# Designing a nanobody against thioredoxin

The target is a thioredoxin from a Candidatus Saccharibacteria bacterium. The site spans helical residues S48 to Y50, the loop residue D51, and R62 to Q72, which is mostly strand.

Target sequence: MKLVILYRPLSEHGSKTEEFMREYRRIYPESKIEVIEIDTREGMAMASLYDVVQYPAILALRTDGSVADIWQGDNFPLMQEVLATTRT

Starting nanobody sequence: QVQLVESGGGSVQPGESLRLSCQASGRDFSLYIMAWYRQAPGKQRELVARINRSGVTQYGDSAWGRFTISRDNTRNTVYLQMTSLNVEDTAVYYCNGVRPLTSGSSRILDYWGRGTQVTVSS

This is the structural model for those sequences.
């Protein structure tokens, strides 16, 4: 399981996103997190590919590349929700 | 509810072509991100191709310029055109549809077909 996180670091919601990432890494120290700034070619391409329209966004991708879940907007998932998704 | 039914699989010789189809039943097909995955015996399932609502595509390493994904929203169908097939392309091919949601108890709607067998042998 890999998380892809799309956000704007110097934004009103950037610190909440960074707190979420720190907590996730603390629970899963060997985790794969890909962090992509929205206002880049890579960020815009990723948002377009997965039809992301709200930020911040968190994509949970399985090892085969299939989508396990997508969270977007300011309502971050509970860490237990993310853990349940990553175990499957 | 959405049901996905794959067709077009079969047995072919190396170098030949196949076109897979995935017919979706249900509403709002045009809102789904559609994809093809494959799983060979004893291997992990892998992405072959993905196409979003606007037609933006992504290809897995296995496709390497040989496969083309496309969609026809008027027929609720996604296609995989496969060319230059080789024995390593032998697998069950699965259709997948994902619709991102912004609220509710589920953050996506996620559907899989039962798969169609593709066999490439000399």
């Amino acid at each position: 399981m890999k998380l892809v996180i799309l956000y704007r670091p110097l934004s009103e919601h950037g610190s909440k996103t960074e707190e979420f990432m720190r907590e996730y890494r603390r629970i899963y120290p060997e985790s794969k997190i890909e962090v992509i700034e929205i206002d880049t070619r890579e960020g815009m391409a990723m948002a377009s590919l997965y039809d992301v329209v709200q930020y911040p966004a968190i994509l949970a991708l399985r090892t085969d590349g299939s989508v396990a879940d997508i969270w977007q907007g300011d309502n971050f998932p509970l860490m237990q929700e993310v853990l349940a998704t990553t175990r499957t | 509810q959405v049901q996905l039914v794959e067709s077009g699989g079969g047995s072919v010789q190396p170098g030949e072509s196949l076109r897979l189809s995935c017919q979706a039943s249900g509403r709002d097909f045009s809102l789904y991100i559609m994809a093809w995955y494959r799983q060979a015996p004893g291997k992990q399932r892998e992405l072959v191709a993905r196409i979003n609502r606007s037609g933006v595509t992504q290809y897995g390493d296995s496709a390497w310029g040989r496969f083309t994904i496309s969609r026809d929203n008027t027929r609720n169908t996604v296609y995989l055109q496969m060319t230059s097939l080789n024995v390593e392309d032998t697998a069950v091919y699965y259709c997948n549809g994902v619709r991102p949601l912004t609220s509710g108890s589920s953050r996506i709607l996620d559907y899989w077909g039962r798969g169609t067998q593709v066999t490439v042998s000399s």

Numbering runs sequentially along each chain, without an antibody scheme. Nothing here is measured: all structures and effects on binding are computed. Each round mutates the best binder so far, the working design, and is compared with it.

Round 1. Provided R50M/N52F is present, the binder's hold on the target is predicted to loosen greatly. In CDR2, R50 originally hydrogen-bonds to target Y50 and the G65 backbone, and N52 to target D51 and the S48 backbone. Neither replacement side chain can make those bonds, and the variant has no reliable pose. The pair is dropped, with the blame undivided.

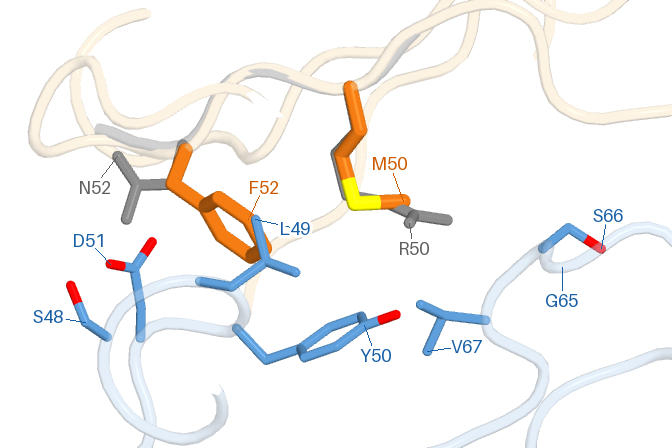
R50M/N52F laid onto the earlier pose near target S48 to D51 and G65, with old side chains gray, new ones orange and target residues blue. The close-ups each come from a single predicted structure, whose polar contacts are dashed; the description keeps to bonds found in a majority of the models.

Round 2. Introducing P100H into the binder raises its predicted affinity. Proline at this CDR3 position only rests against target I70. Histidine keeps that contact, meets D51, and hydrogen-bonds to Q72 and the backbones of target Y50 and D51. Its polar ring probably helps by linking the helix end to the strand. Binder S106 also gains contact with target W71. P100H enters the working design.

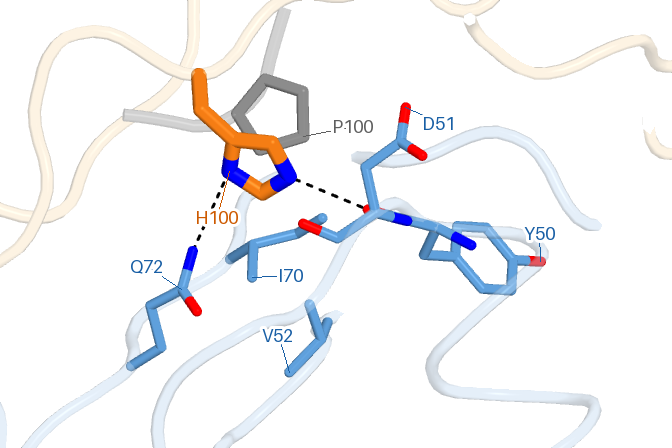
P100H with target Y50, D51, I70 and Q72.

Round 3. N52F on the target: probable impairment, by prediction. Phenylalanine lies against target L49 and Y50 but gives up asparagine's hydrogen bonds to S48 and D51. The pose shifts, and binder I33 loses target Y50 and D51. New contacts with target D64 apparently cannot compensate, so N52 stays.

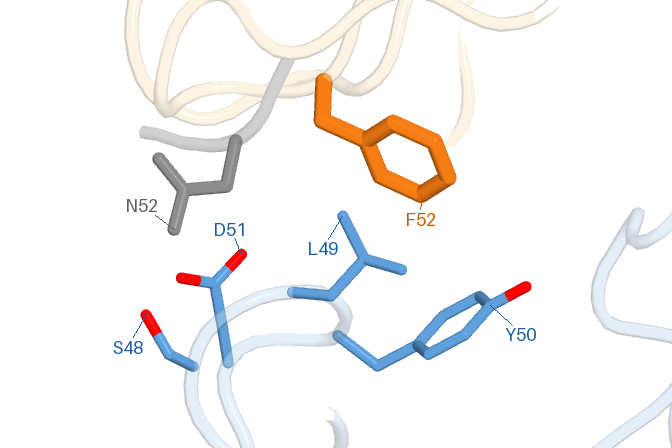
N52F with target S48 to D51.

Round 4. Carrying D110E, the binder is expected to attach more firmly. Both acids at this CDR3 position form a salt bridge with target R62. Glutamate's extra methylene may give a more comfortable reach, but the contacts do not explain the gain: binder Y37 even loses target G65, and binder L47 its backbone bond to target D64. D110E is kept.

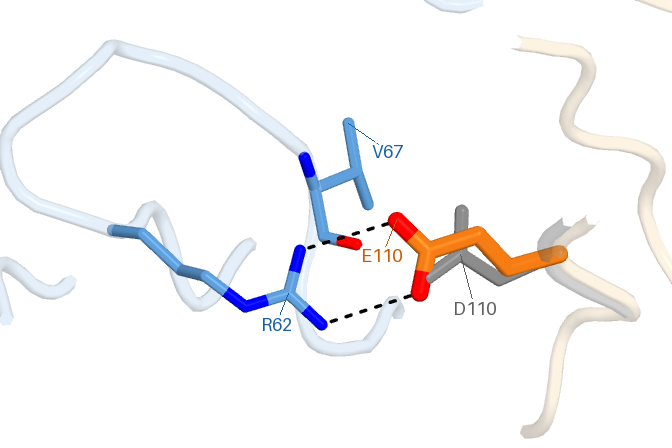
D110E with target R62 and V67.

Round 5. With I33F/S105Q present, the modelled hold loosens. Phenylalanine in CDR1 touches target Y50 and D51, as isoleucine does, while glutamine in CDR3 loses serine's faint contact with target W71. Binder N52 trades target D51 for a hydrogen bond to S48, and binder R53 swaps its backbone bond to D51 for a salt bridge. The bulkier ring may disturb CDR2, though neither mutation is isolated. Both are discarded.

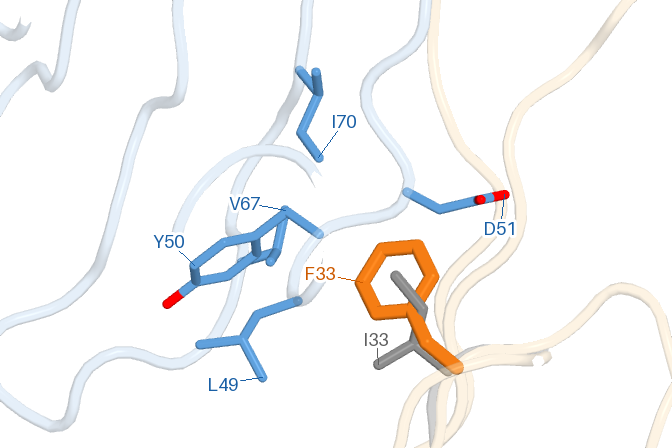
I33F with target Y50, D51 and their neighbors.

Round 6. Introducing I33S/V98Y raises the computed affinity. Serine withdraws from target Y50 and only grazes D51, while tyrosine in CDR3 covers target I70 as well as the V67 that valine reaches. Binder N52 gains a hydrogen bond to the target L49 backbone, and binder R53 loses its backbone bond to D51. Plausibly the small residue makes room for the large one to cover more hydrophobic surface. Both are carried forward, sharing the credit.

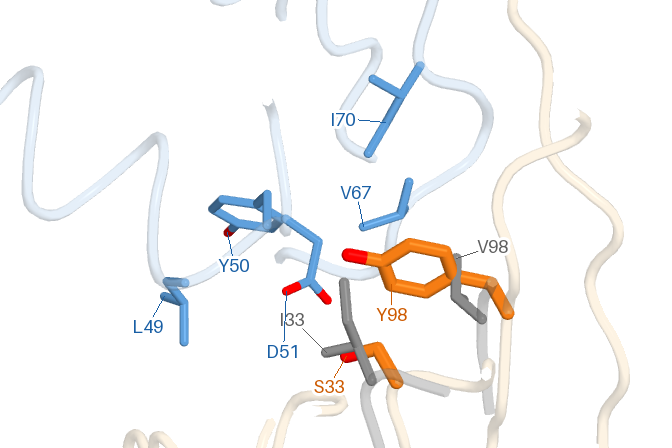
I33S/V98Y with target Y50, D51, V67 and I70.

Round 7. For H100F, the prediction is a probable impairment. Phenylalanine sits against target D51, I70 and Q72 but cannot make histidine's hydrogen bonds. Binder Y98 picks up a bond to the target Y50 backbone, while binder N52 loses its bond to L49. Ring shape alone seems insufficient, and H100 remains.

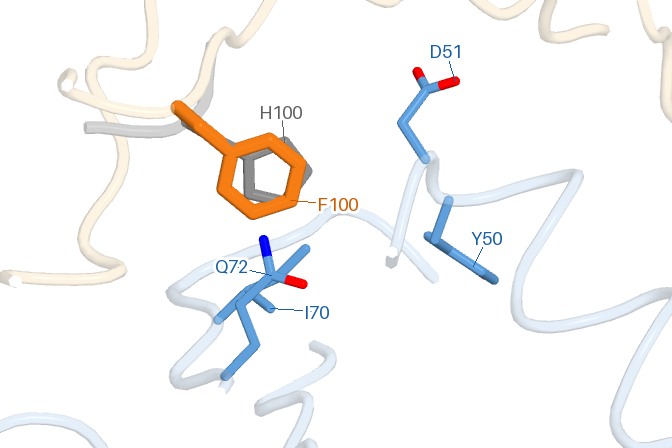
H100F with target Y50, D51, I70 and Q72.

Round 8. Carrying T102S, the binder is predicted to attach with about equal firmness. Neither side chain at this CDR3 position touches the target consistently, so removing a methyl group presumably matters little. The working design is unchanged.

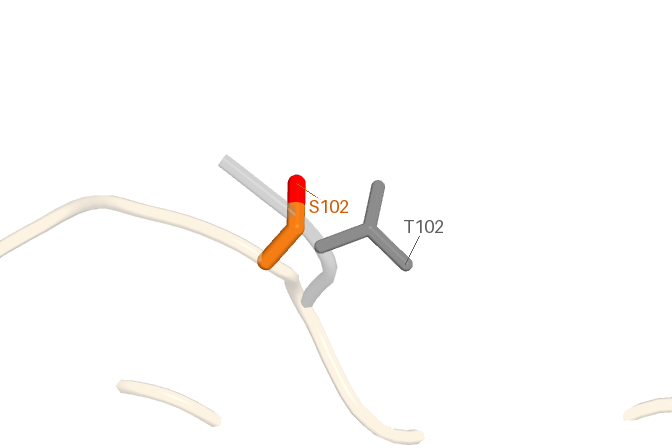
T102S, with no target residue close enough to draw.

Round 9. Provided I108L is present, the hold is expected to loosen sharply. Isoleucine in CDR3 lies along target V67 to I70, and its backbone hydrogen-bonds to D69. Leucine retains only the packing on V67 and D69, and binder H100 loses its hydrogen bonds too. Isoleucine branches closer to the backbone, which favors an extended chain and may position the whole loop. I108 stays.

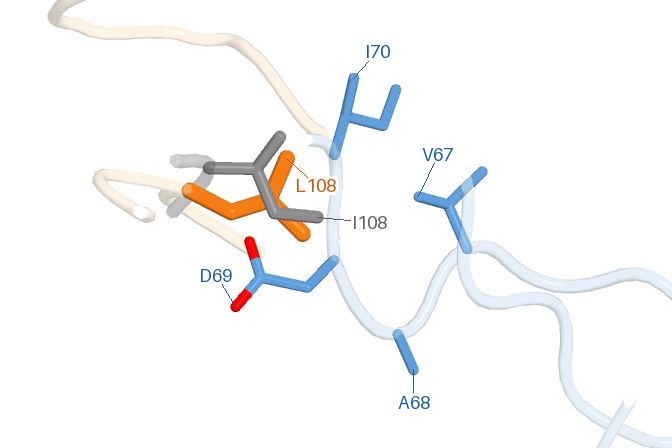
I108L with target V67 to I70.

Round 10. Introducing H100R/S106G greatly lowers the predicted affinity. Of histidine's contacts, arginine keeps only the bond to the target D51 backbone. Serine in CDR3 rests on target W71 and Q72, whereas glycine merely brushes D69 to W71. Lost bonds and a floppier loop could both contribute, and the pair is rejected.

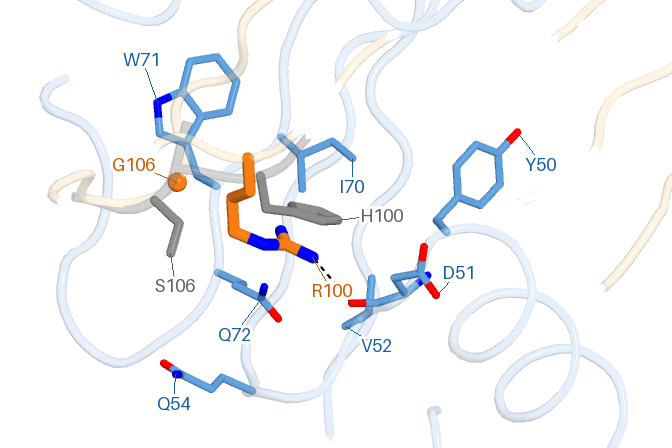
H100R/S106G with target Y50, D51 and I70 to Q72.

Round 11. R107I on the target: a large impairment in the model. Arginine in CDR3 forms a salt bridge with target D69 and lies against W71; the shorter, uncharged isoleucine makes no lasting contact. Binder H100 and I108 also lose bonds to target D51 and D69, respectively, suggesting that arginine steadies the loop. R107 is retained.

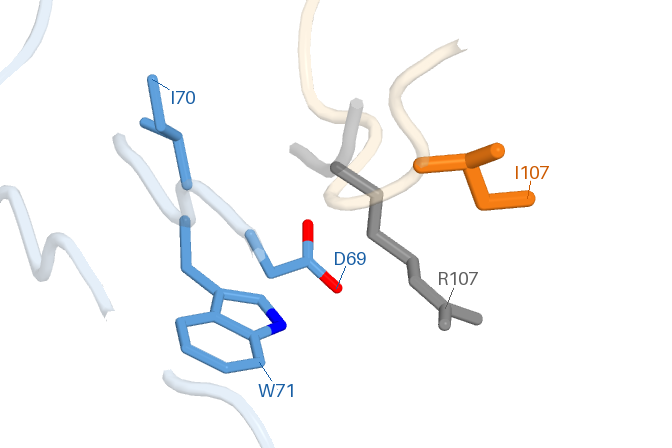
R107I with target D69, I70 and W71.

Round 12. Carrying Y98V/H100F, the binder is predicted to attach far less firmly. Valine loses tyrosine's contacts with target V67 and I70. Phenylalanine touches these and target Y50, but without histidine's hydrogen bonds, and binder I108 loses its bond to target D69. The drop exceeds that of H100F alone, which implies that Y98 contributes in its own right. Neither mutation is kept.

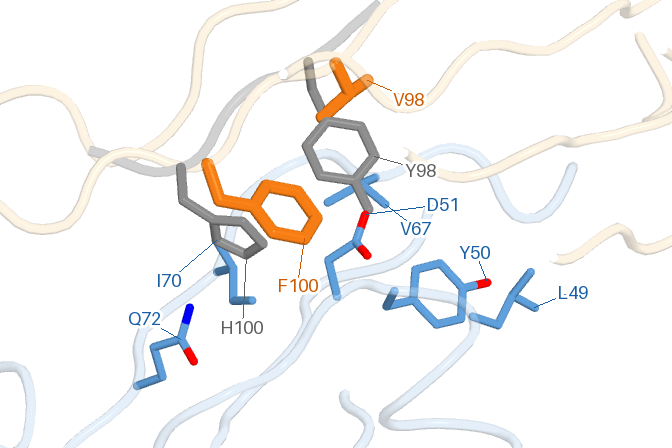
Y98V/H100F with target Y50, V67, I70 and Q72.

Round 13. With E110D present, the computed hold loosens greatly. This reverses round 4 in a binder that now has S33 and Y98. The salt bridge to target R62 survives, so the contacts again offer no explanation, but both comparisons favor the longer acid. E110 stays.

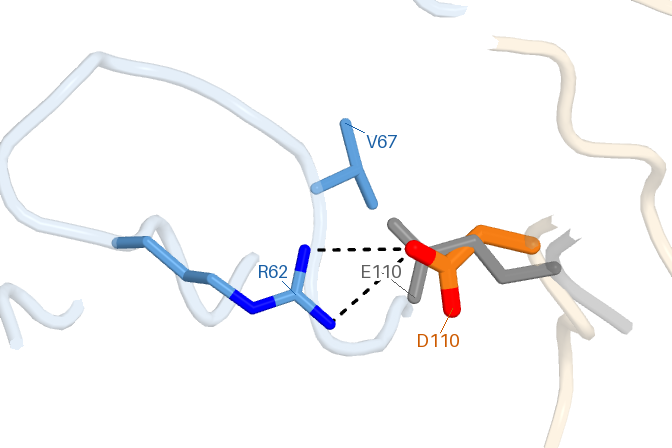
E110D with target R62 and V67.

Round 14. Introducing N52H sharply lowers the expected affinity. Asparagine hydrogen-bonds to the backbones of target S48 and L49 and touches D51; with histidine, no trustworthy pose emerges. Since phenylalanine also fares poorly, this spot seems to suit a compact amide better than a ring, even a polar one. N52 remains.

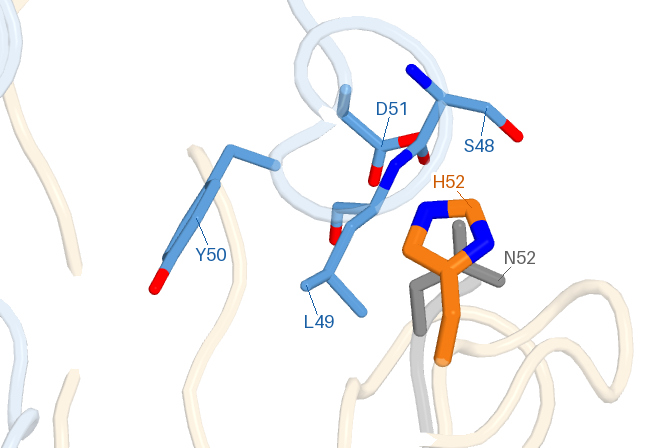
N52H with target S48 to D51.

Round 15. Y32F/T102S on the target: probably a wash, by prediction. Position 32 in CDR1 and position 102 in CDR3 lack stable target contacts before and after, so the lost hydroxyl and methyl groups appear dispensable. The pair is not adopted.

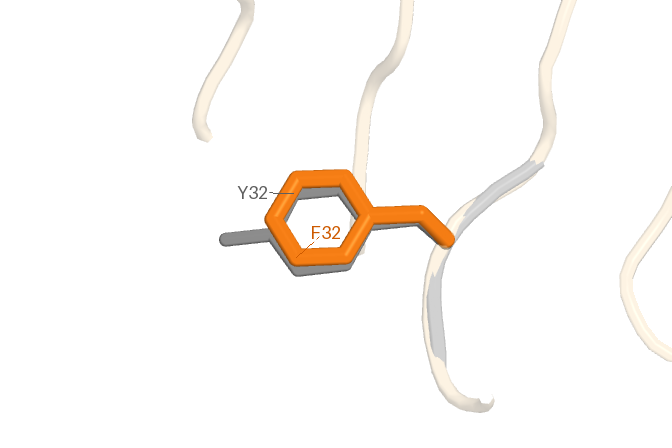
Y32F, with no target residue close enough to draw.

Round 16. Carrying R50Y/R107K, the binder is expected to attach less firmly. Tyrosine packs against target L49 and Y50 and bonds to the L49 backbone, but forfeits arginine's bonds to target Y50 and G65. Lysine touches target I70 and W71 and bonds to D69 through its own backbone, yet the salt bridge disappears despite the conserved charge. Either loss could be responsible, and both arginines stay.

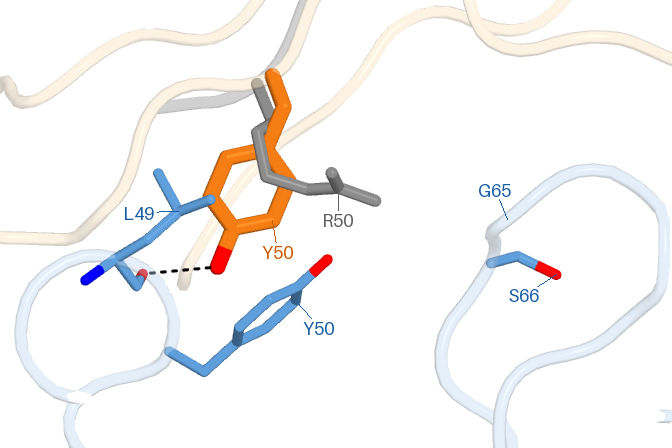
R50Y with target L49, Y50, G65 and S66.

Round 17. Provided H100V is present, the predicted hold loosens. Valine only skims target Y50, I70 and Q72, apparently too short and nonpolar to replace histidine's bonds. Binder N52 also loses target D51, Y98 loses target I70, and I108 loses its bond to target D69. The mutation is dropped.

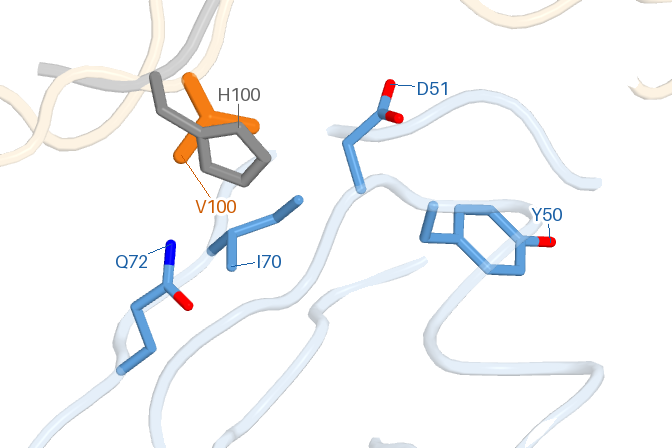
H100V with target Y50, D51, I70 and Q72.

Round 18. Introducing R50M/R107V greatly lowers the modelled affinity. Methionine rests on target L49 and Y50 without arginine's hydrogen bonds. Valine gives up target D69 and W71, and binder H100 loses its bond to D51. This resembles R107I, so position 107 could account for much of the drop, though R50M is never tested alone. The pair is discarded.

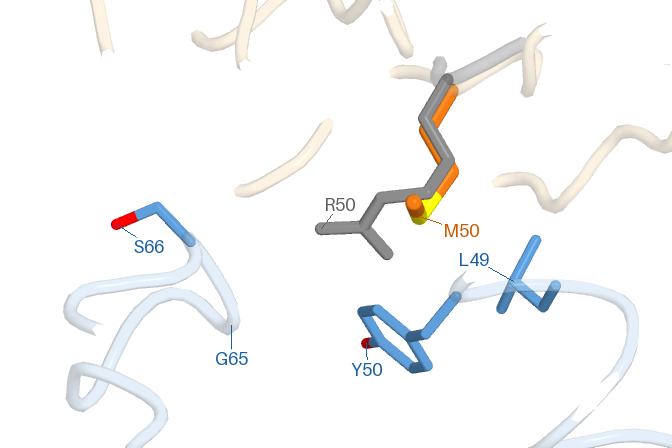
R50M with target L49, Y50, G65 and S66.

The best design overall is the one from round 6, carrying I33S/V98Y/P100H/D110E. It is predicted to bind far better than the starting nanobody, with a confidently modelled interface.

Final sequence: QVQLVESGGGSVQPGESLRLSCQASGRDFSLYSMAWYRQAPGKQRELVARINRSGVTQYGDSAWGRFTISRDNTRNTVYLQMTSLNVEDTAVYYCNGYRHLTSGSSRILEYWGRGTQVTVSS

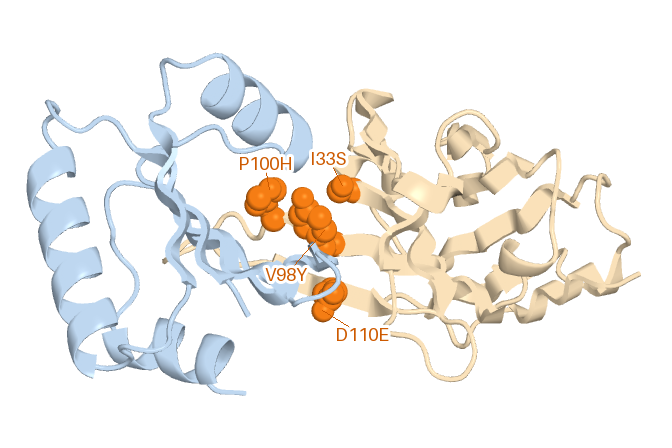
The final complex, with the target pale blue, the binder pale orange and side chains that differ from the start as orange spheres.

The predictions favor a CDR3 that combines hydrophobic cover with well-placed polar groups. Binder Y98 and the beta-branched I108 cover target V67 and I70, with Y98 accompanied by a small serine at 33. Histidine at 100 bonds to target Y50, D51 and Q72. Arginine at 107 pairs with target D69 beside W71, and glutamate at 110 with target R62. In CDR2, the predictions favor a compact asparagine at 52 against the helix end and, less certainly, arginine at 50. Framework residues Y37, R45 and W112 contact target D64 and S66 but are untested, while binder positions 32 and 102 tolerate conservative changes.

The changes to avoid, on these predictions, are rings at 52, nonpolar replacements at 100 or 107, and two swaps that look harmless on paper: leucine at 108 and aspartate at 110.